Nanobody variants against a Bacteroidota RNA-binding protein

The target is a Zn ribbon-containing RNA-binding protein from Bacteroidota.

Target sequence, possibly a single domain: MFKKSNEQTMKEAIDLLLETYRIKDKYNEVNIVQSWADIMGPMVANRTSEIFIRNKKLFVRLDSAALRHELTRAKEKIVEVVNDKAGTKVIEEVVFL

Starting nanobody, numbered sequentially along the chain: EVQLVESGGGLVQPGGSLTLSCAASGSPILLYDMAWYRQAPGKKRELVAGITTRGSTKYMDSVKGRFTISRDNAKNSVYLQMNSLRAEDTAVYYCAAIFFTRDEPPETYWGQGTLVTVSS

In silico complex, binder last:
């Protein structure tokens, strides 16, 4: 029977579009996390104990209070650097733990 | 705060070459625009070359084509390759790190300088 309504077809197209964007976003997030040392250099990477992206926020745990202070005041510049390396806007904010 | 230590200065003959190095600590230089300035005896400090966080470079006219600024964010260092040196290049050379924020005046951090003498 002819069962696909316009609403069902539209929902399916919207779901596929959303999943495509989700896959691209996840791919970019994995690249950022894997490239952290190349992006920020060994001074930062060697002091990073945890890093992940959630809801377009990059979470970074640093084991140096002095470095955390320096990077916290440069949050906006770090967002620019990370997104430039990714070639697209992957994150909107960085949070130091 | 970022701390800068210059090295590589010395005595060189006209037409010679030197490479100046600027080693940074305390903060990653990827967050800073970097520059070399120089100050000759009795003169004001002047910009020689600059390189932005994104790698764009700028040179004073008299050194263009002879000097090359570069940065190595992984080594947290900045370099000035100086070729075809002339007597007028004699000066103390300073590394500078410039931190721009949206809402505050730029902050500039200076090294102690390294002396370059070009003499026959």
């Amino acid at each position: 029977m002819f069962k696909k309504s316009n609403e069902q077809t539209m929902k399916e197209a919207i779901d596929l579009l959303l999943e495509t964007y989700r896959i691209k976003d996840k791919y970019n997030e994995v690249n950022i996390v894997q490239s952290w040392a190349d992006i920020m250099g060994p001074m930062v990477a060697n002091r990073t104990s945890e890093i992940f992206i959630r809801n377009k926020k990059l979470f970074v745990r640093l084991d140096s209070a002095a470095l955390r202070h320096e990077l916290t005041r440069a949050k906006e510049k770090i967002v620019e650097v990370v997104n430039d390396k990714a070639g697209t806007k992957v994150i909107e904010e960085v949070v130091f733990l | 705060e970022v701390q800068l230590v210059e090295s590589g200065g010395g005595l060189v003959q006209p037409g010679g070459s030197l490479t100046l190095s600027c080693a940074a600590s305390g903060s990653p230089i990827l967050l800073y625009d970097m520059a070399w300035y120089r100050q000759a005896p009795g003169k004001k400090r002047e910009l020689v070359a600059g390189i932005t966080t994104r790698g764009s470079t700028k040179y004073m006219d008299s050194v263009k084509g002879r000097f090359t600024i570069s940065r190595d964010n992984a080594k947290n260092s900045v370099y000035l390759q100086m070729n075809s040196l002339r007597a007028e290049d004699t000066a103390v050379y300073y590394c500078a790190a410039i931190f721009f924020t949206r809402d505050e005046p730029p902050e500039t951090y200076w090294g102690q300088g390294t002396l370059v003498t070009v003499s026959s």

All structures and binding outcomes here are computed predictions, not measurements.

Leu30→Trp + Tyr32→Lys changes the nanobody's CDR1, where Leu30 rests on target Met40 and Tyr32 grazes target Glu70 and Arg73. Which binds more strongly, the variant or the starting design? The starting design is predicted to. The variant cannot be placed reliably on the target, so no contacts explain the loss.

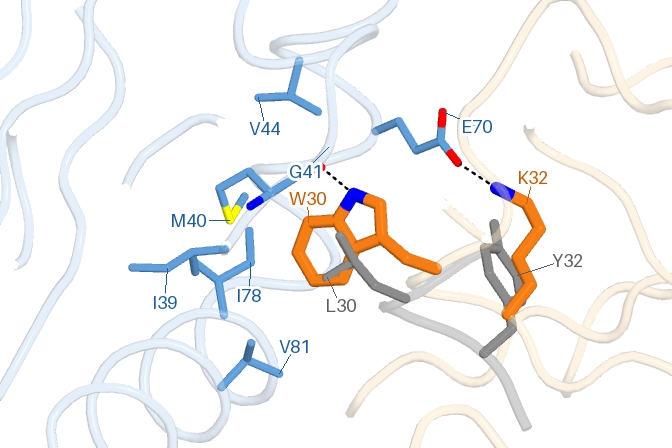
Leu30→Trp + Tyr32→Lys near target Met40, Glu70 and Val81, with old side chains gray, new ones orange and target residues blue. The close-ups each come from a single predicted structure, whose polar contacts are dashed; only those that persist from model to model count as bonds in the text.

In CDR1, Leu31 lies against target Ala74. Does Leu31→Arg make a better, worse or equivalent binder? A far worse one, by prediction. No dependable pose emerges, but a long, charged side chain probably suits this nonpolar contact poorly.

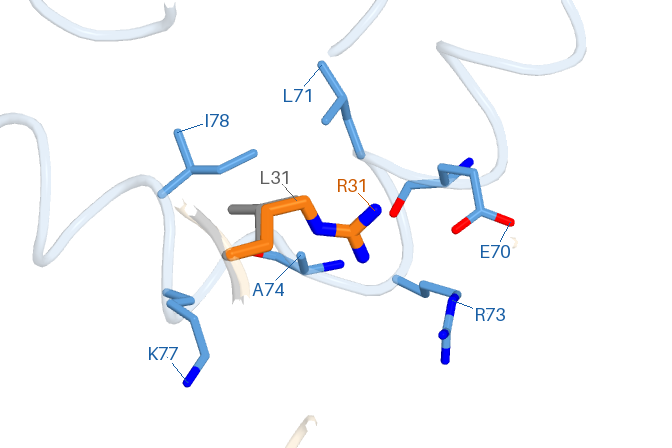
Leu31→Arg, laid onto the earlier design's pose, near target Leu71, Ala74, Lys77 and Ile78.

In CDR3, Glu107 forms a salt bridge with target Arg73. Would the Glu107→Asp variant outcompete the starting design? Plausibly not; they are modelled as evenly matched, and Glu107 stays. The shorter acid keeps the bridge, suggesting some latitude in reach. Binder Thr53 also gains a hydrogen bond to target Lys77, without evident benefit.

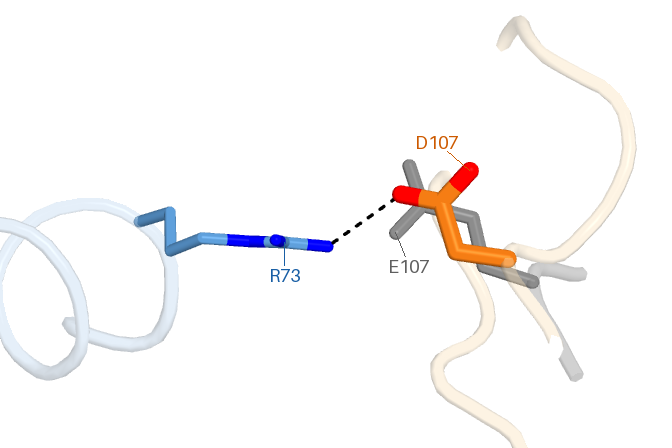
Glu107→Asp beside target Arg73.

Thr53→Ser + Arg102→Ser alters a CDR2 residue that brushes target Lys77 and a CDR3 residue salt-bridged to target Glu76. Which binds more strongly, this variant or the start? Neither; they are predicted to be equivalent, and the pair is set aside. Ser53 lies against Lys77 and hydrogen-bonds to it, while Ser102 hardly reaches Glu76. A gain may offset a loss, or neither contact may matter much.

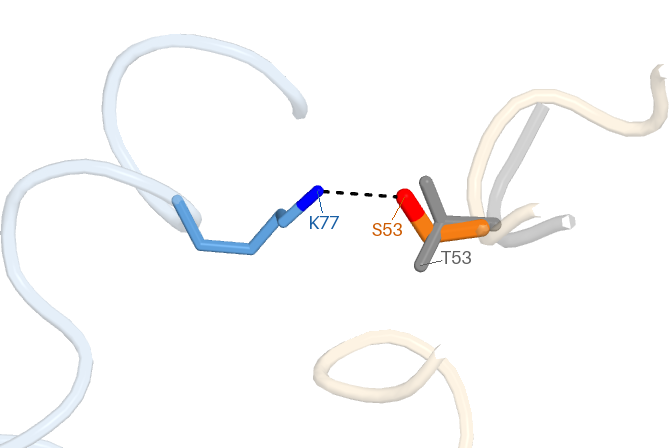
Thr53→Ser beside target Lys77.

Ser27 in CDR1 sits against target Glu70, while Phe100 in CDR3 has no lasting target contact. Is Ser27→Tyr + Phe100→Asp better, worse or equivalent? It is computed to bind worse, and its pose is uncertain. Tyrosine might crowd Glu70, or aspartate might unsettle CDR3; this step cannot separate the two.

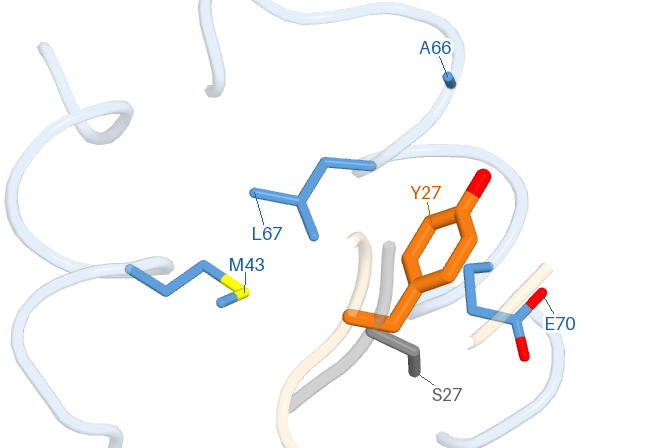
Ser27→Tyr near target Met43, Leu67 and Glu70.

Arg54 in CDR2 pairs with target Asp84. In CDR3, Phe99 rests on target Arg73 and Ala74, and Pro105 has no regular partner. Would Arg54→Asp + Phe99→Arg + Pro105→Ser outcompete the start? No, it is expected to lose. It has no reliable pose, but repulsion is a reasonable guess: the original arrangement would put Asp54 near Asp84 and Arg99 near Arg73.

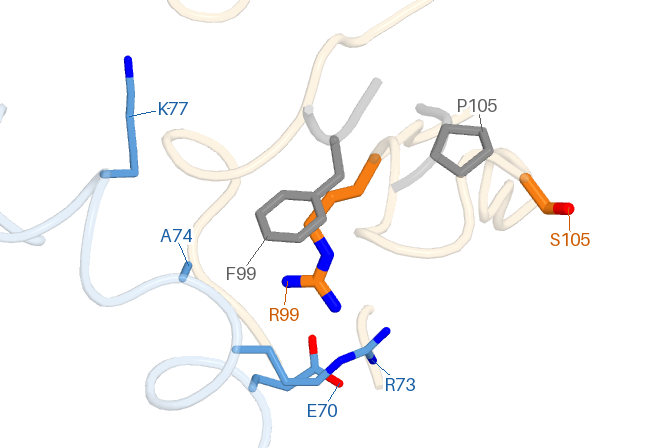
Phe99→Arg + Pro105→Ser with target Glu70, Arg73, Ala74 and Lys77.

Arg102→Ser now comes alone, replacing the arginine that bridges to target Glu76. How does it rank against the start? The two look equivalent in the prediction, so Arg102 stays. Ser102 makes no persistent contact, which suggests that the bridge is dispensable. Exposed charge pairs often add little, because water solvates both partners well.

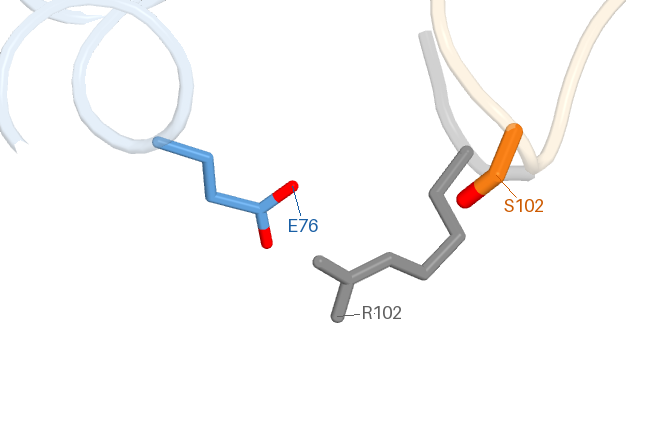
Arg102→Ser beside target Glu76.

Leu30→Lys replaces the CDR1 leucine lying on target Met40. Is the result a better binder, a worse one or an equivalent one? The prediction is worse. Its placement is unresolved, but the likely cost is bringing a charge onto a hydrophobic patch.

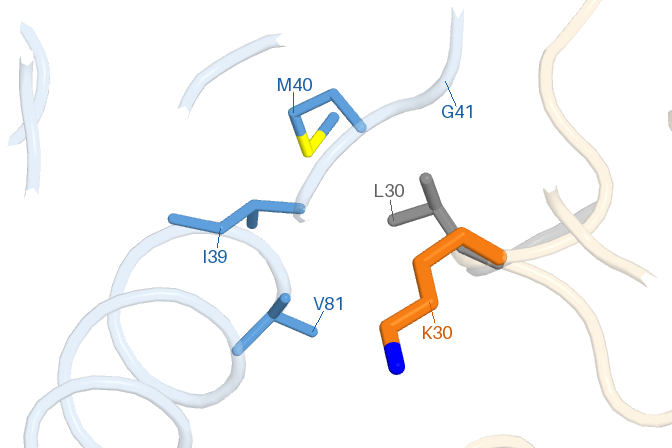
Leu30→Lys near target Ile39, Met40, Gly41 and Val81.

Gly26 in CDR1 only skims target Met43 and Glu70. Would Gly26→Tyr outcompete the start? Probably not; they are computed to be evenly matched, and glycine stays. Tyr26 skims the same residues and target Leu67, so the ring seems to find room without finding a snug fit.

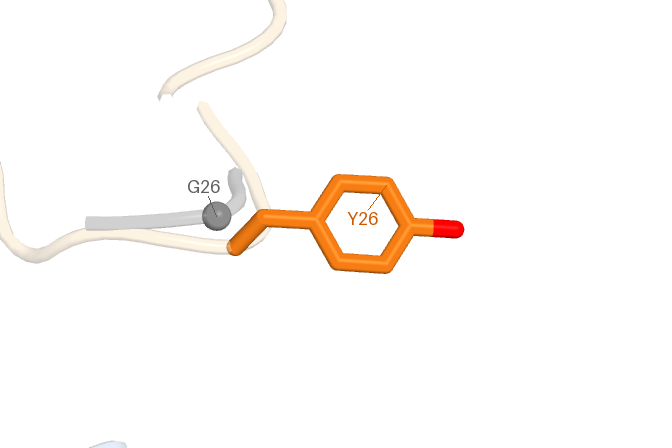
Gly26→Tyr, with no target residue close enough to be drawn.

Leu30→Val shortens the side chain that meets target Met40. Which binds more strongly, the variant or the start? The variant is predicted to, and it becomes the best design so far. Val30 keeps Met40 and also nestles against target Val81. A compact, branched hydrophobic group probably fits between them more neatly than leucine.

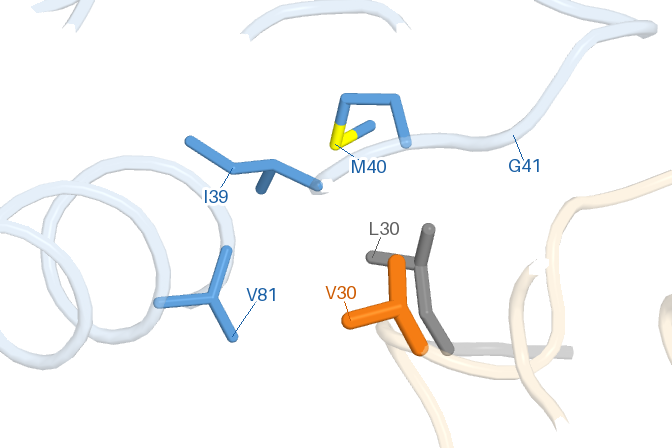
Leu30→Val near target Ile39, Met40, Gly41 and Val81.

Gly26→Asp + Phe99→Ile changes the glycine near target Met43 and Glu70 and the ring on target Arg73 and Ala74. Is this better than the Val30 design, worse or equivalent? Equivalent, as modelled, so neither replacement is kept. Asp26 grazes target Met43, Leu67 and Glu70, Ile99 just reaches Ala74, and binder Arg102 settles against target Glu76. A smaller hydrophobic residue at 99 seems tolerable, at least in this combination.

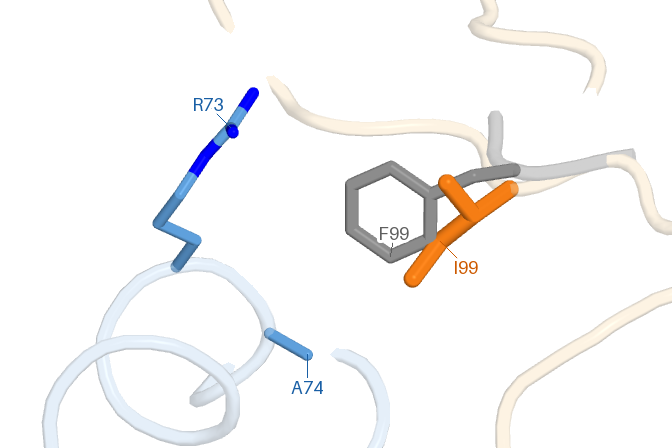
Phe99→Ile beside target Arg73 and Ala74.

Asp103→Ser + Glu104→Ser removes two CDR3 acids, neither in steady contact with the target. Would this variant outcompete the best design so far? Yes, it is predicted to, and both serines are carried forward with Val30. Ser103 lightly touches target Glu76 and Ser104 remains free, so contacts explain little. Less negative charge near Glu76 may help, or the loop may sit more comfortably.

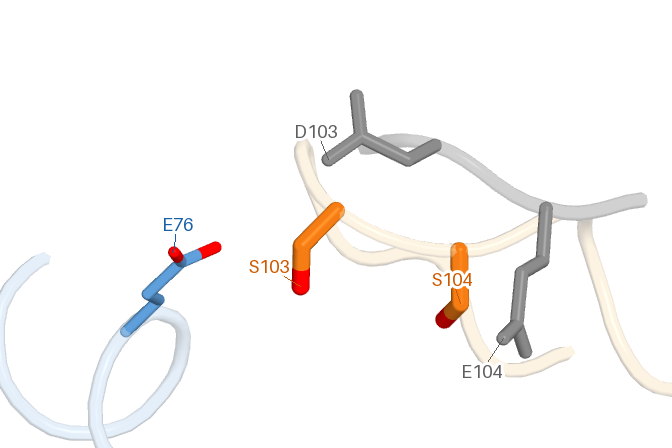
Asp103→Ser + Glu104→Ser with target Glu76.

In the updated design, Ser27 touches and hydrogen-bonds to target Glu70, Leu31 nestles among target Met40, Lys77 and Ile78, and Arg102 brushes target Glu76. How does Ser27→Tyr + Leu31→Tyr + Arg102→Gly rank against it? The best design so far is predicted to bind far more strongly. The variant has no trustworthy pose. Since losing Arg102 is tolerated in earlier steps, crowding by one or both tyrosines is the likelier cause.

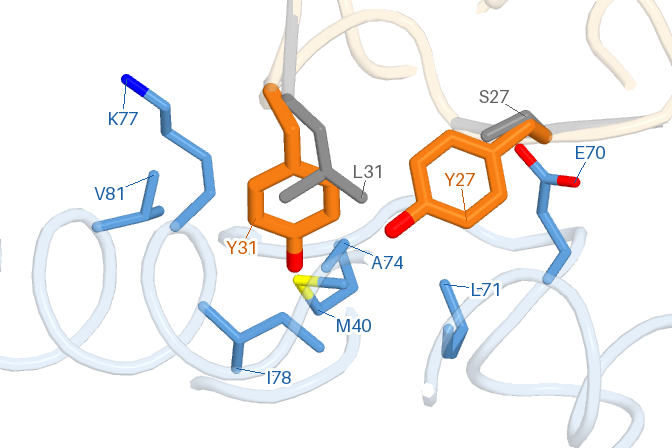
Leu31→Tyr + Ser27→Tyr, laid onto the earlier design's pose, near target Met40, Glu70, Lys77 and Ile78.

Gly26→Tyr + Leu31→Phe + Tyr32→His changes the glycine skimming target Met43 and Glu70, that same enclosed leucine, and a tyrosine now hydrogen-bonded to Glu70. Is it better, worse or equivalent? Predicted binding is far worse. Tyr26 only grazes Met43, while Phe31 keeps leucine's partners and adds target Leu71, Ala74 and Val81. However, His32 and binder Ser27 lose Glu70, and binder Tyr109 loses its hydrogen bond to target Arg73, although Arg102 regains its salt bridge. The larger ring may push neighbouring polar groups out of position, or losing Tyr32 may itself be costly.

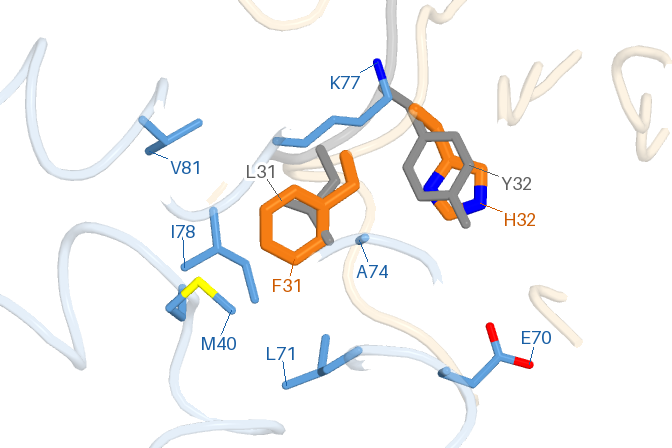
Leu31→Phe + Tyr32→His near target Met40, Glu70, Ala74 and Ile78.

Leu31→Ile + Phe99→Gln + Glu107→Val replaces the leucine on target Met40, Lys77 and Ile78, the ring on target Arg73 and Ala74, and the acid paired with Arg73. Would it outcompete the best design so far? No, it is expected to lose by a wide margin. Ile31 moves to target Glu70, Leu71 and Ala74, while Gln99 and Val107 hold no steady contact. Binder Pro28 trades target Leu71 for Met43 and Leu67, binder Asp33 pairs with target Lys77, and binder Glu1 and Ser27 each lose a contact with Glu70. The whole nanobody seems to shift, and no single replacement can be blamed.

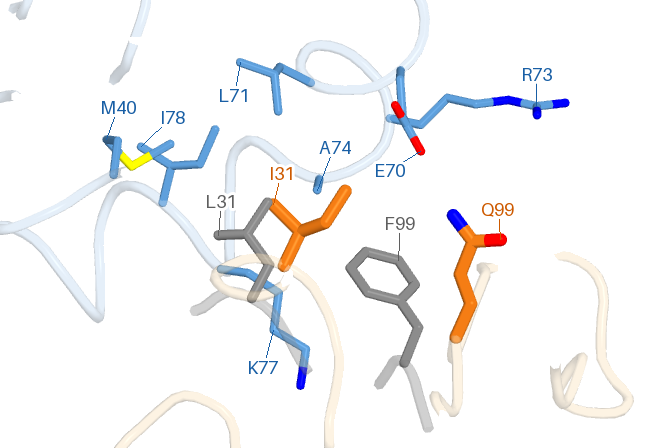
Leu31→Ile + Phe99→Gln near target Met40, Leu71, Arg73 and Ala74.

In CDR3, Phe100 now grazes target Lys77, and Thr101 and Ser103 graze target Glu76. Which binds more strongly, Phe100→Arg + Thr101→Ser + Ser103→Gly or the best design so far? The variant appears stronger in the prediction, and all three replacements are kept. Arg100 still only grazes Lys77, and the other two lose their light contacts, leaving the gain unexplained. A more polar, flexible loop may adopt its bound shape more easily.

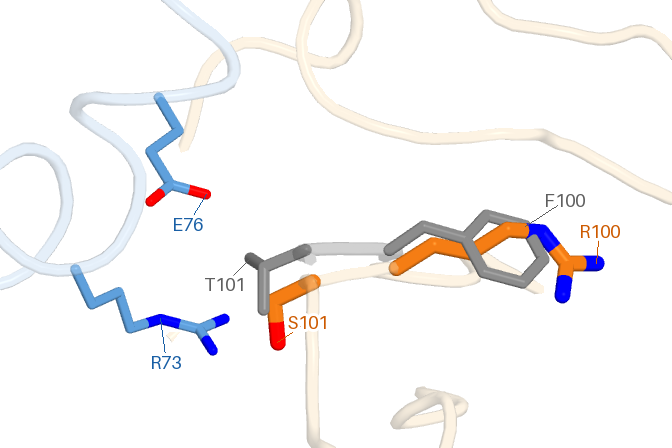
Phe100→Arg + Thr101→Ser with target Arg73 and Glu76.

Phe99→Asp puts an acid in place of the ring covering target Arg73 and Ala74. Is that better, worse or equivalent? It is computed to be a far worse binder. Asp99 scarcely reaches Arg73, binder Glu107 loses its bridge to that residue, and binder Arg102 brings a like charge close to it. The ring probably supplies nonpolar packing that holds Arg73 in place, which an opposite charge does not replace.

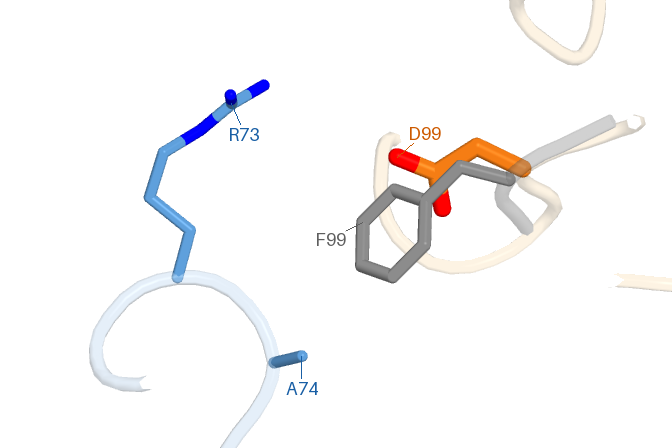
Phe99→Asp beside target Arg73 and Ala74.

Phe99→Trp + Ser101→Gly enlarges the ring on target Arg73 and Ala74 and trims a residue with no stable contact. Would it outcompete the best design so far? No, the prediction has it losing. Trp99 keeps both partners and adds target Lys77, which also gains a backbone hydrogen bond from binder Arg100, but binder Leu31 loses target Ile78. The extra bulk may disturb CDR1's seating, though the glycine could also contribute.

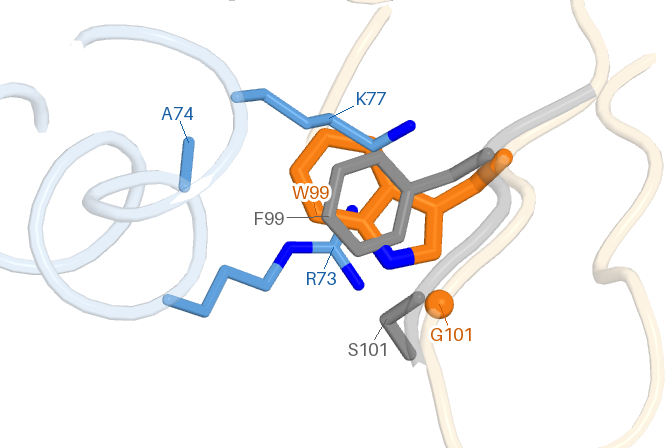
Phe99→Trp + Ser101→Gly near target Arg73, Ala74 and Lys77.

Val30 sits against target Met40 and Val81, and Arg54 pairs with target Asp84. How does Val30→Trp + Arg54→Lys rank? The best design so far is predicted to bind more strongly. Trp30 keeps valine's partners, adds target Ile78 and hydrogen-bonds to the Met40 backbone. Lys54 bridges to target Glu80 and Asp84, and Arg100 gains the same backbone bond as in the previous step. Yet Leu31 again loses Ile78, suggesting that added contacts do not repay disturbed hydrophobic packing.

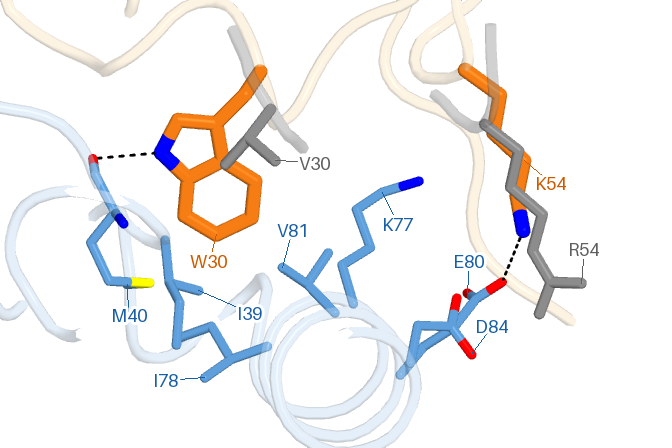
Val30→Trp + Arg54→Lys near target Met40, Ile78, Glu80, Val81 and Asp84.

The best design overall carries Leu30→Val + Phe100→Arg + Thr101→Ser + Asp103→Gly + Glu104→Ser. It is predicted to bind far better than the start, with moderate confidence in the modelled interface.

Its sequence is: EVQLVESGGGLVQPGGSLTLSCAASGSPIVLYDMAWYRQAPGKKRELVAGITTRGSTKYMDSVKGRFTISRDNAKNSVYLQMNSLRAEDTAVYYCAAIFRSRGSPPETYWGQGTLVTVSS

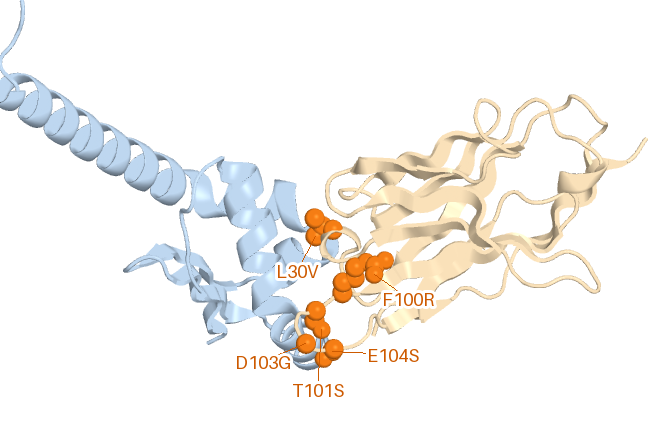
The final complex, with the target pale blue, the nanobody pale orange and side chains that differ from the start as orange spheres.

On this largely helical site, the predictions favor closely fitted hydrophobic residues in CDR1: Pro28 on target Val44 and Leu71, a compact valine at 30 on target Met40 and Val81, and leucine at 31 among target Met40, Lys77 and Ile78. Every variant that replaces Leu31 fares far worse, although only arginine is tried alone. Position 99 favors a nonpolar side chain over target Arg73 and Ala74, with phenylalanine retained and isoleucine apparently tolerated.

Around that core, the favored design hydrogen-bonds to target Glu70 through Ser27, Tyr32 and the Glu1 backbone, holds target Arg73 with Tyr32, Tyr109 and an acid at 107, and pairs Arg54 with target Asp84. Binder residues 100 to 104 make little direct contact and, taken together, do better with Arg100 and small, uncharged residues at 101, 103 and 104. The predictions disfavor the charges tried at 30, 31 and 99 and, less certainly, larger rings at 27, 30, 31 and 99, even when those rings touch more of the target.